# Designing a minibinder for a single-stranded DNA-binding protein

The binder covers a stretch of β-strands and adjoining loops on a single-stranded DNA-binding protein from Bacteroidota. This surface mixes exposed nonpolar side chains with charged ones.

Target sequence: MVNKITLVGRLGADPEVRTLESGAMVAKFGLATSENYRDRNGEWQEQTEWHDVVVWRSLAERAQEYLKKGSLVYLEGKLTHRKWQDKDGNPRKTTEVVGSYFRMLSSRQSNGGGGGNYFPNEEPAPTMSAPAPKAEASSSGDDTPTPPAGGDDDDLPF

Starting design, a helical minibinder of 90 residues: SHLERYYRNRALDAIAAAYAFMEEQEDPLAEQVGILGQNAVFSKSMDEFREIMRRLIKLVREGLKSGDVKDEKETRRILREFEENLKKLE

Predicted starting complex, target first:
């Protein structure tokens, strides 16, 4: 059986990072992905989806160090869901991506090519900051304290 | 309170250590321990935190009962540690 998700997207805010007293780190951030498609009139349209991402240990440390609002990243992980009840007894569902690998694709790197550190503006669609996250139905509770550091750990490549 | 925060932090460290150990062992419990661990880190109240701890203890007990663990001795030690941490918070 396979549970794998791959995302290329931008952070909507700086990562929320927690460092435990032992030094163990956990980071959570929202990742916006956008797709362009051509409608029946031949005009380009854009759809944006939000994903809640959680990473642990060395990935969390890298997220704190390298990621900020607007960062463009490539991310691999697995999709998870949890069900819970809020304080009023209402059923809630939270959907999150547990990241196993990511790398930056933008601006912090010195590039010898045209345009320096950011992608060219020739196709405006790629730069959408997400308006509303797609990872929604289960996040209607409070926050998105959520799922799973999937079976991956700090040993994975980045 | 200061003591409540202190014991919450000790519980979080125990969860993180258990999670890292179970992942290294490829223990079947690892995924769900990780989920509950991150819920605990980002919990919004001590009541929510205690409930997460109770779910975590139940999960580990059920894993031991079914035999679906990689290291029974260490998993029992982890269970005792979780139980002791929750006791300090109740």
């Amino acid at each position: 059986m396979v549970n794998k998700i791959t995302l290329v997207g931008r952070l909507g805010a700086d990562p929320e990072v927690r460092t435990l007293e032992s030094g163990a780190m956990v980071a959570k951030f929202g990742l916006a992905t956008s797709e362009n498609y051509r409608d029946r009139n031949g005009e380009w349209q854009e759809q944006t989806e939000w994903h809640d991402v959680v990473v642990w240990r060395s990935l969390a440390e890298r997220a704190q160090e390298y990621l900020k609002k607007g960062s463009l990243v490539y991310l691999e992980g697995k999709l998870t869901h949890r069900k819970w009840q809020d304080k009023d007894g209402n059923p809630r569902k939270t959907t999150e991506v547990v990241g196993s690998y990511f790398r930056m694709l933008s601006s912090r790197q010195s590039n010898g090519g045209g345009g320096g550190n950011y992608f060219p503006n020739e196709e405006p669609a790629p730069t959408m900051s997400a308006p509303a996250p797609k990872a929604e139905a289960s996040s209607s509770g409070d926050d998105t304290p959520t799922p799973p550091a999937g079976g991956d750990d700090d040993d994975l490549p980045f | 309170s200061h003591l409540e925060r202190y014991y919450r932090n000790r519980a979080l460290d125990a969860i993180a250590a258990a999670y890292a150990f179970m992942e290294e062992q490829e223990d079947p419990l690892a995924e769900q321990v990780g989920i509950l661990g991150q819920n605990a880190v980002f919990s919004k109240s001590m009541d929510e935190f205690r409930e997460i701890m109770r779910r975590l203890i139940k999960l580990v007990r059920e894993g031991l009962k079914s035999g679906d663990v990689k290291d029974e001795k260490e998993t029992r030690r982890i269970l005792r540690e979780f139980e002791e941490n929750l006791k300090k918070l109740e």

All structures and binding outcomes here are computed predictions, not measurements. Each candidate changes the working design, the best binder so far, and its changes carry forward only where stated.

## Candidate 1

Q: Binder Gln38 touches target Val54 and hydrogen-bonds to Glu96. Binder Asn39 hydrogen-bonds to target Arg82, while binder Asp47 has no lasting contact. What do Q38S, N39Q and D47E do?

A: Predicted binding is greatly improved, and all three are kept. Both hydrogen bonds disappear, but the binder shifts, setting its Ser38 against target Val54 and Trp56, and its Arg8 against target Leu156 and Phe158. The smaller serine may allow a better fit.

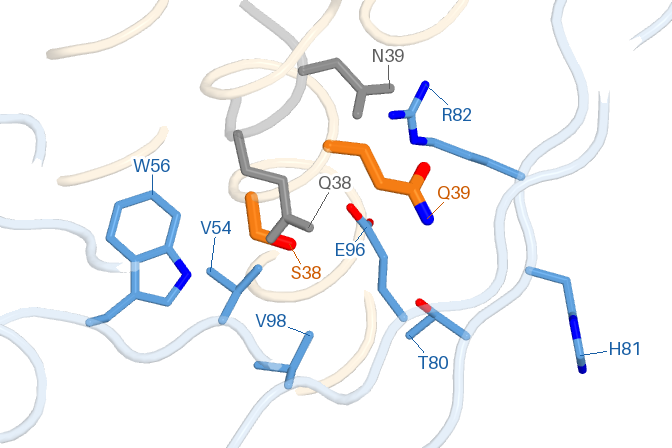
Q38S and N39Q near target Val54, Trp56 and Arg82, with old side chains gray, new ones orange and target residues blue. Dashes in these pictures mark polar contacts in a single prediction; the description keeps to bonds found in a majority of the models.

## Candidate 2

Q: Binder Asp13 hydrogen-bonds to target Ser22, and binder Ile35 rests on target Thr80 and Val98. How do D13L and I35M fare?

A: They are predicted to weaken binding sharply. Met35 reaches target Arg82 and Glu96. Leu13 still touches the target loop, but its side chain cannot hydrogen-bond, a plausible cost.

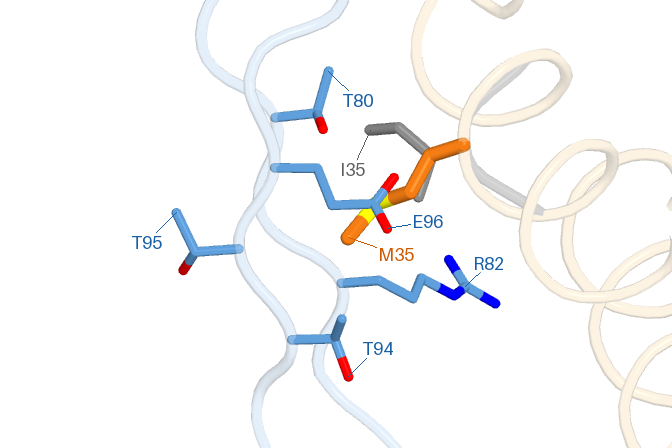
I35M near target Thr80, Arg82 and Glu96, with the old binder overlaid on the new pose.

## Candidate 3

Q: Binder Ala16 grazes target Leu20, Ala24 and Trp56, while binder Glu31 forms a salt bridge with target Lys78. What follows from A16W and E31D?

A: Predicted binding is greatly reduced. Asp31 keeps the bridge, and Trp16 presses against alanine's neighbors plus target Arg57. The pose shifts, suggesting that the bulky ring displaces the binder.

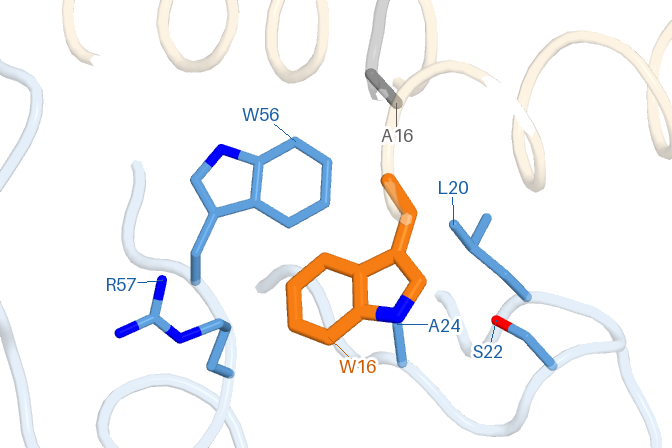
A16W beside target Leu20, Ala24, Trp56 and Arg57.

## Candidate 4

Q: Binder Tyr19 touches target Trp56 and Arg57, binder Ile35 meets target Thr80 and Val98, and binder Lys44 meets target Trp84. What about Y19R, I35Q and K44G?

A: This candidate is much less likely to bind, by the model. Gln35 gains hydrogen bonds, but Gly44 loses contact and Arg19 sits near the positive target Arg57. Repulsion and lost nonpolar packing may outweigh the new bonds.

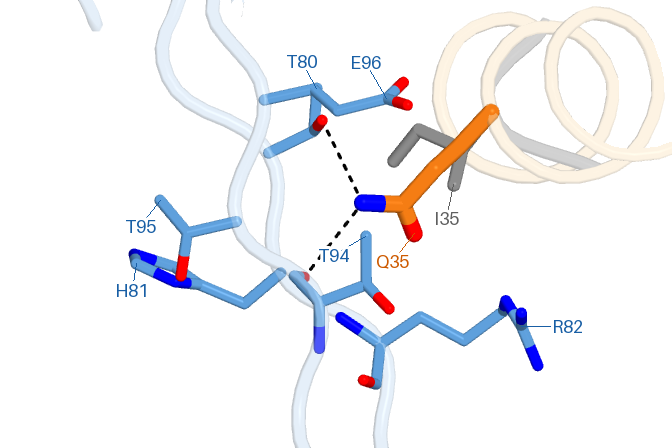
I35Q near target Thr80, Arg82 and Thr94, with the old binder overlaid on the new pose.

## Candidate 5

Q: In the binder's second helix, Glu31 pairs with target Lys78, and Ile35 lies on target Thr80 and Val98. What do E31P and I35M do?

A: They are predicted to strengthen binding greatly, and both join the working design. Pro31 touches target Lys78 without a salt bridge, while Met35 spans target Val54, Thr80, Glu96 and Val98. Flexible methionine may suit these strands, but it also appeared in candidate 2, so its accompanying change evidently matters.

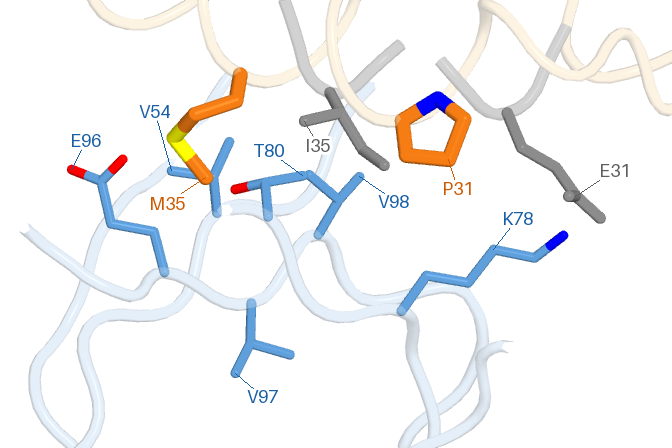
E31P and I35M with target Val54, Lys78, Thr80, Glu96 and Val98.

## Candidate 6

Q: Binder Leu12 contacts target Leu20, and binder Tyr19 contacts target Trp56 and Val98. How do L12I and Y19W fare?

A: Predicted binding is sharply reduced, and the model cannot place the binder reliably. Altered branching or a larger ring may fit poorly, but no dependable contacts show which.

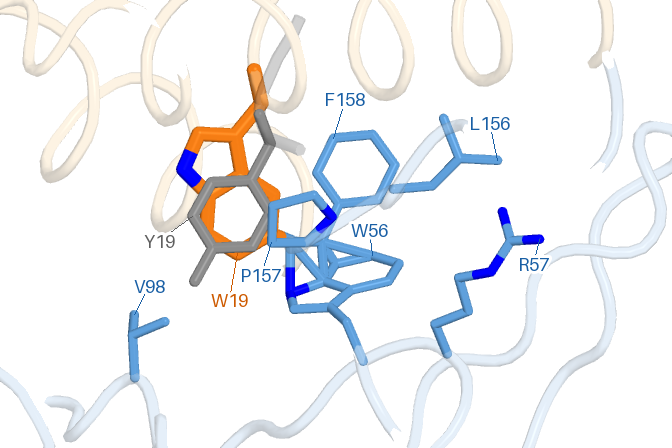
Y19W near target Trp56, Arg57 and Val98.

## Candidate 7

Q: Binder Ser38 touches target Val54, while binder Phe42 lies across target Glu16, Arg18, Val26 and Lys28. What happens with S38Q and F42Y?

A: Binding becomes much less likely, by the model, with no trustworthy arrangement. Glutamine may undo the fit gained in candidate 1, or tyrosine's hydroxyl may be hard to accommodate.

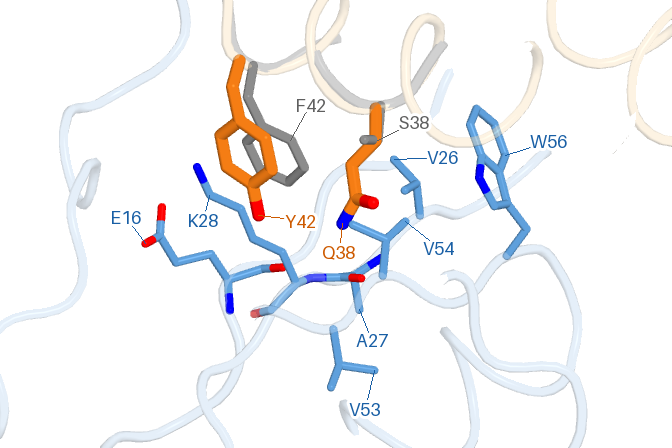
S38Q and F42Y overlaid on the earlier pose, near target Val26, Lys28 and Val54.

## Candidate 8

Q: Binder Arg8 touches target Leu156, and binder Phe42 covers the patch around target Val26. What do R8I and F42A do?

A: They are predicted to weaken binding greatly. Ile8 touches target Leu156 and Phe158, but the binder shifts and its Ala42 meets target Glu96. A methyl group probably cannot replace the ring's broad packing.

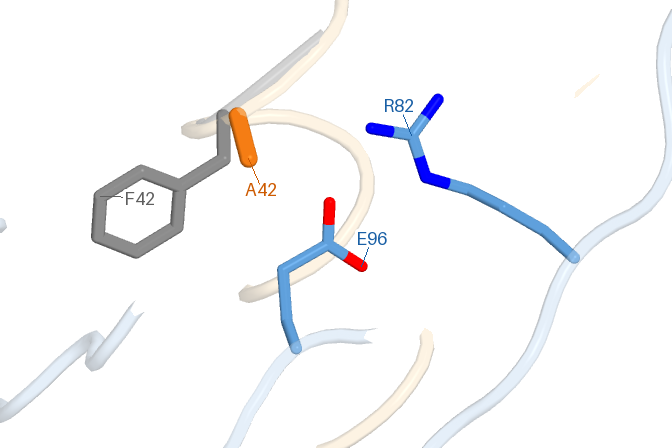
F42A near target Arg82 and Glu96, with the old binder overlaid on the new pose.

## Candidate 9

Q: Binder Glu23 forms a salt bridge with target Arg57, and the backbone of binder Gly34 hydrogen-bonds to target Trp56. What about E23D and G34R?

A: Predicted binding is greatly reduced. Asp23 retains the bridge, while Arg34 lies against target Trp56 and Val98 in a shifted pose. Glycine probably permits a close approach that arginine blocks.

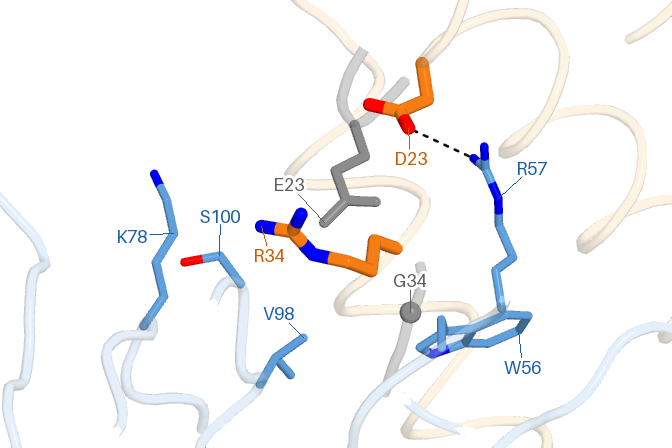
E23D and G34R beside target Trp56, Arg57 and Val98.

## Candidate 10

Q: Binder Glu23 pairs with target Arg57, and binder Met35 spans target Val54, Thr80, Glu96 and Val98. How do E23Y and M35F fare?

A: Predicted binding is reduced. Tyr23 loses the salt bridge, and Phe35 retains only target Glu96, perhaps because a rigid ring follows this surface poorly. Either loss could matter.

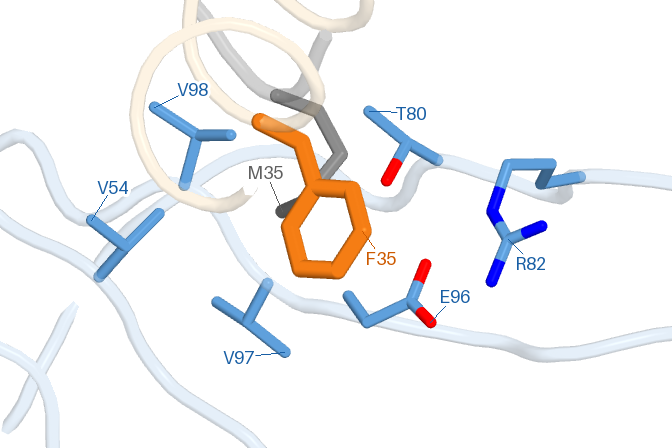
M35F near target Val54, Thr80, Glu96 and Val98.

## Candidate 11

Q: Binder Ala20 touches target Arg57, binder Phe42 covers target Val26, and binder Lys44 now lacks a stable partner. What follows from A20K, F42I and K44R?

A: The candidate is far less likely to bind, by the model, and its placement is uncertain. Losing the ring, or placing lysine beside target Arg57, could be responsible.

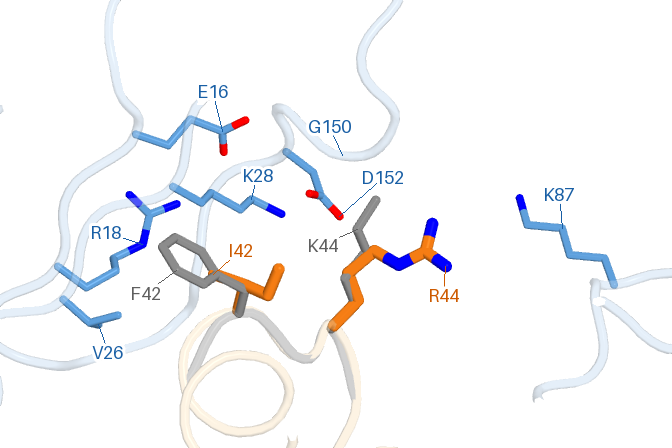
F42I and K44R overlaid on the earlier pose, with target Arg18, Val26 and Asp152.

## Candidate 12

Q: Binder Gln39 hydrogen-bonds to target Arg82 and Glu96, while Arg55, in the binder's third helix, grazes target Lys83 and Trp84. What do Q39N and R55E do?

A: Predicted binding is improved, and both carry forward. Asn39 keeps a hydrogen bond to target Arg82, and Glu55 adds a salt bridge to it. The charge reversal plausibly suits this basic patch, though neither change is tested alone.

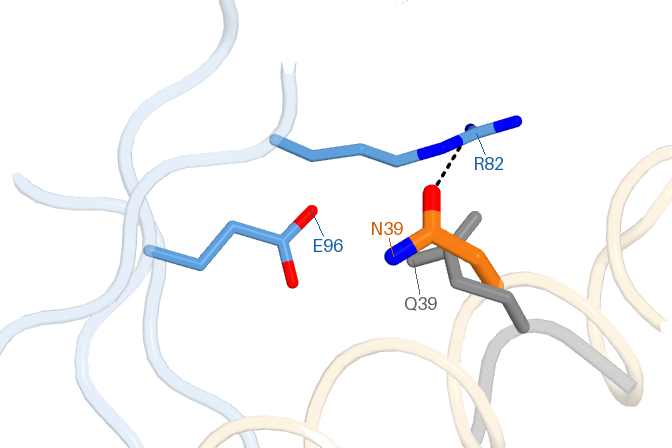
Q39N beside target Arg82 and Glu96.

## Candidate 13

Q: Binder Asn39 and Glu55 engage target Arg82, and binder Phe42 touches target Glu16 and Val26. What about N39I, F42E and E55D?

A: They are predicted to weaken binding severely, leaving no reliable pose. Each could contribute: isoleucine's side chain cannot hydrogen-bond, glutamate replaces nonpolar surface with charge, and aspartate has less reach.

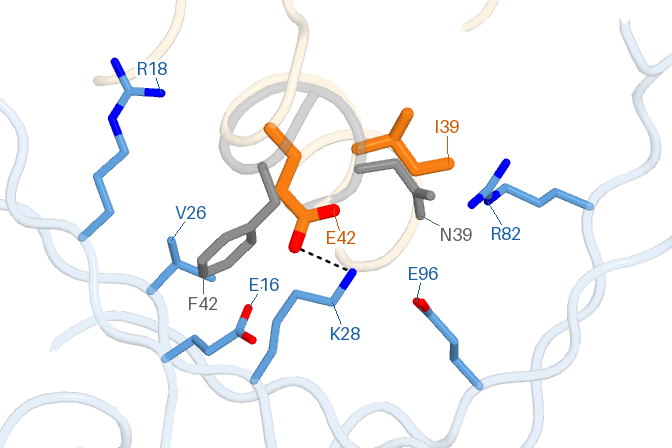
N39I and F42E with target Glu16, Val26 and Arg82.

## Candidate 14

Q: Binder Arg5 hydrogen-bonds to the backbone of target Asp152, binder Leu12 touches target Leu20 and Leu156, and binder Asp13 hydrogen-bonds to target Ser22. How do R5G, L12E and D13E fare?

A: Predicted binding is essentially unchanged, so the working design stays. Glu12 forms a salt bridge with target Arg18, and Glu13 hydrogen-bonds to target Glu21 and Ser22. These gains may offset the contacts that binder positions 5 and 8 lose with the target's tail.

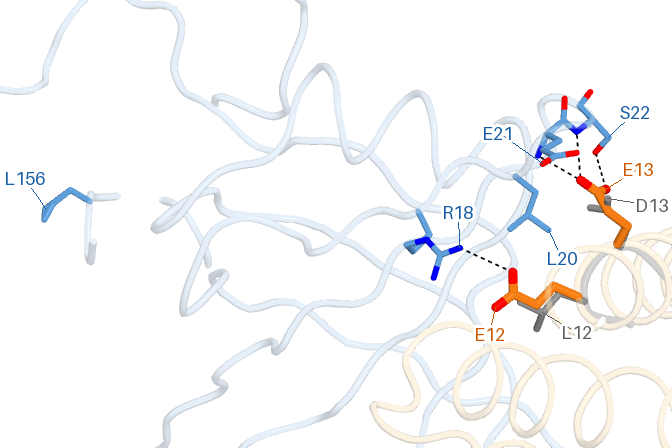
L12E and D13E near target Arg18, Leu20, Glu21 and Ser22.

## Candidate 15

Q: Binder His2 has no lasting contact, binder Leu36 touches target Arg82, and binder Phe42 covers target Val26. What do H2Y, L36F and F42I do?

A: Predicted binding is greatly reduced, with no dependable pose to explain why. Losing Phe42 is a likely cause, though crowding by Phe36 is also possible.

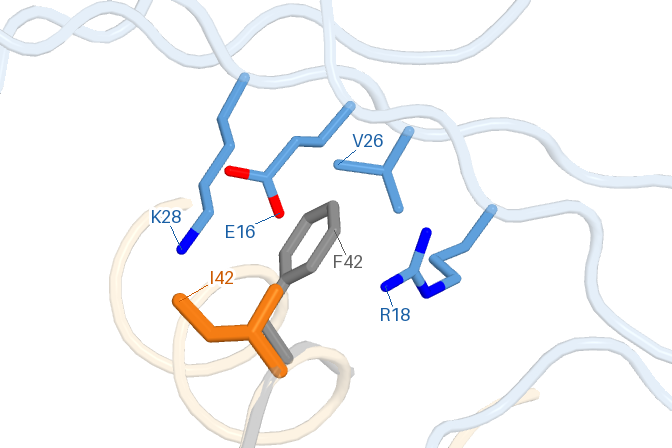
F42I overlaid on the earlier pose, near target Glu16, Arg18, Val26 and Lys28.

## What the predictions favor

Candidate 12 is the best overall, with predicted binding greatly improved over the start. It carries E31P, I35M, Q38S, D47E and R55E, with position 39 back to asparagine.

Final sequence: SHLERYYRNRALDAIAAAYAFMEEQEDPLAPQVGMLGSNAVFSKSMEEFREIMRELIKLVREGLKSGDVKDEKETRRILREFEENLKKLE

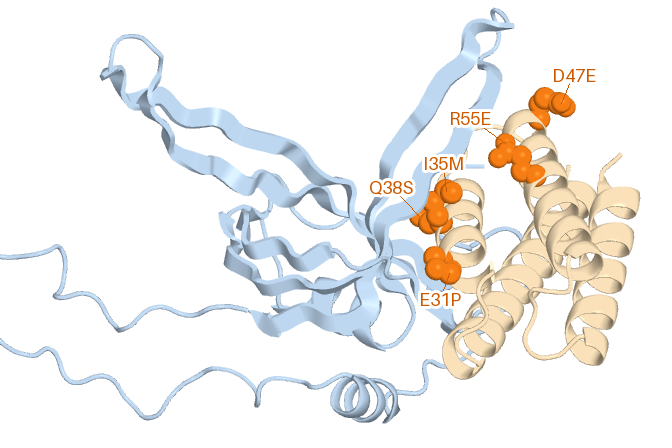
The final complex, with the target pale blue, the binder pale orange and side chains that differ from the start as orange spheres.

Because changes come in groups, preferences at single positions are inferences. In the binder's second helix, the predictions favor Pro31 together with flexible Met35, small Gly34 and Ser38 near target Trp56 and Val54, and Phe42 over target Val26. Every candidate replacing that phenylalanine has much weaker predicted binding.

Around this core, they favor polar partners: binder Asn39 and Glu55 for target Arg82, binder Glu23 for target Arg57, and a hydrogen-bonding residue at binder position 13 for target Ser22. Binder Ala16 and Tyr19 suit target Trp56.

They disfavor bulk at binder positions 16 and 34, positive charge facing target Arg57, and trading away Phe42's plain aromatic ring.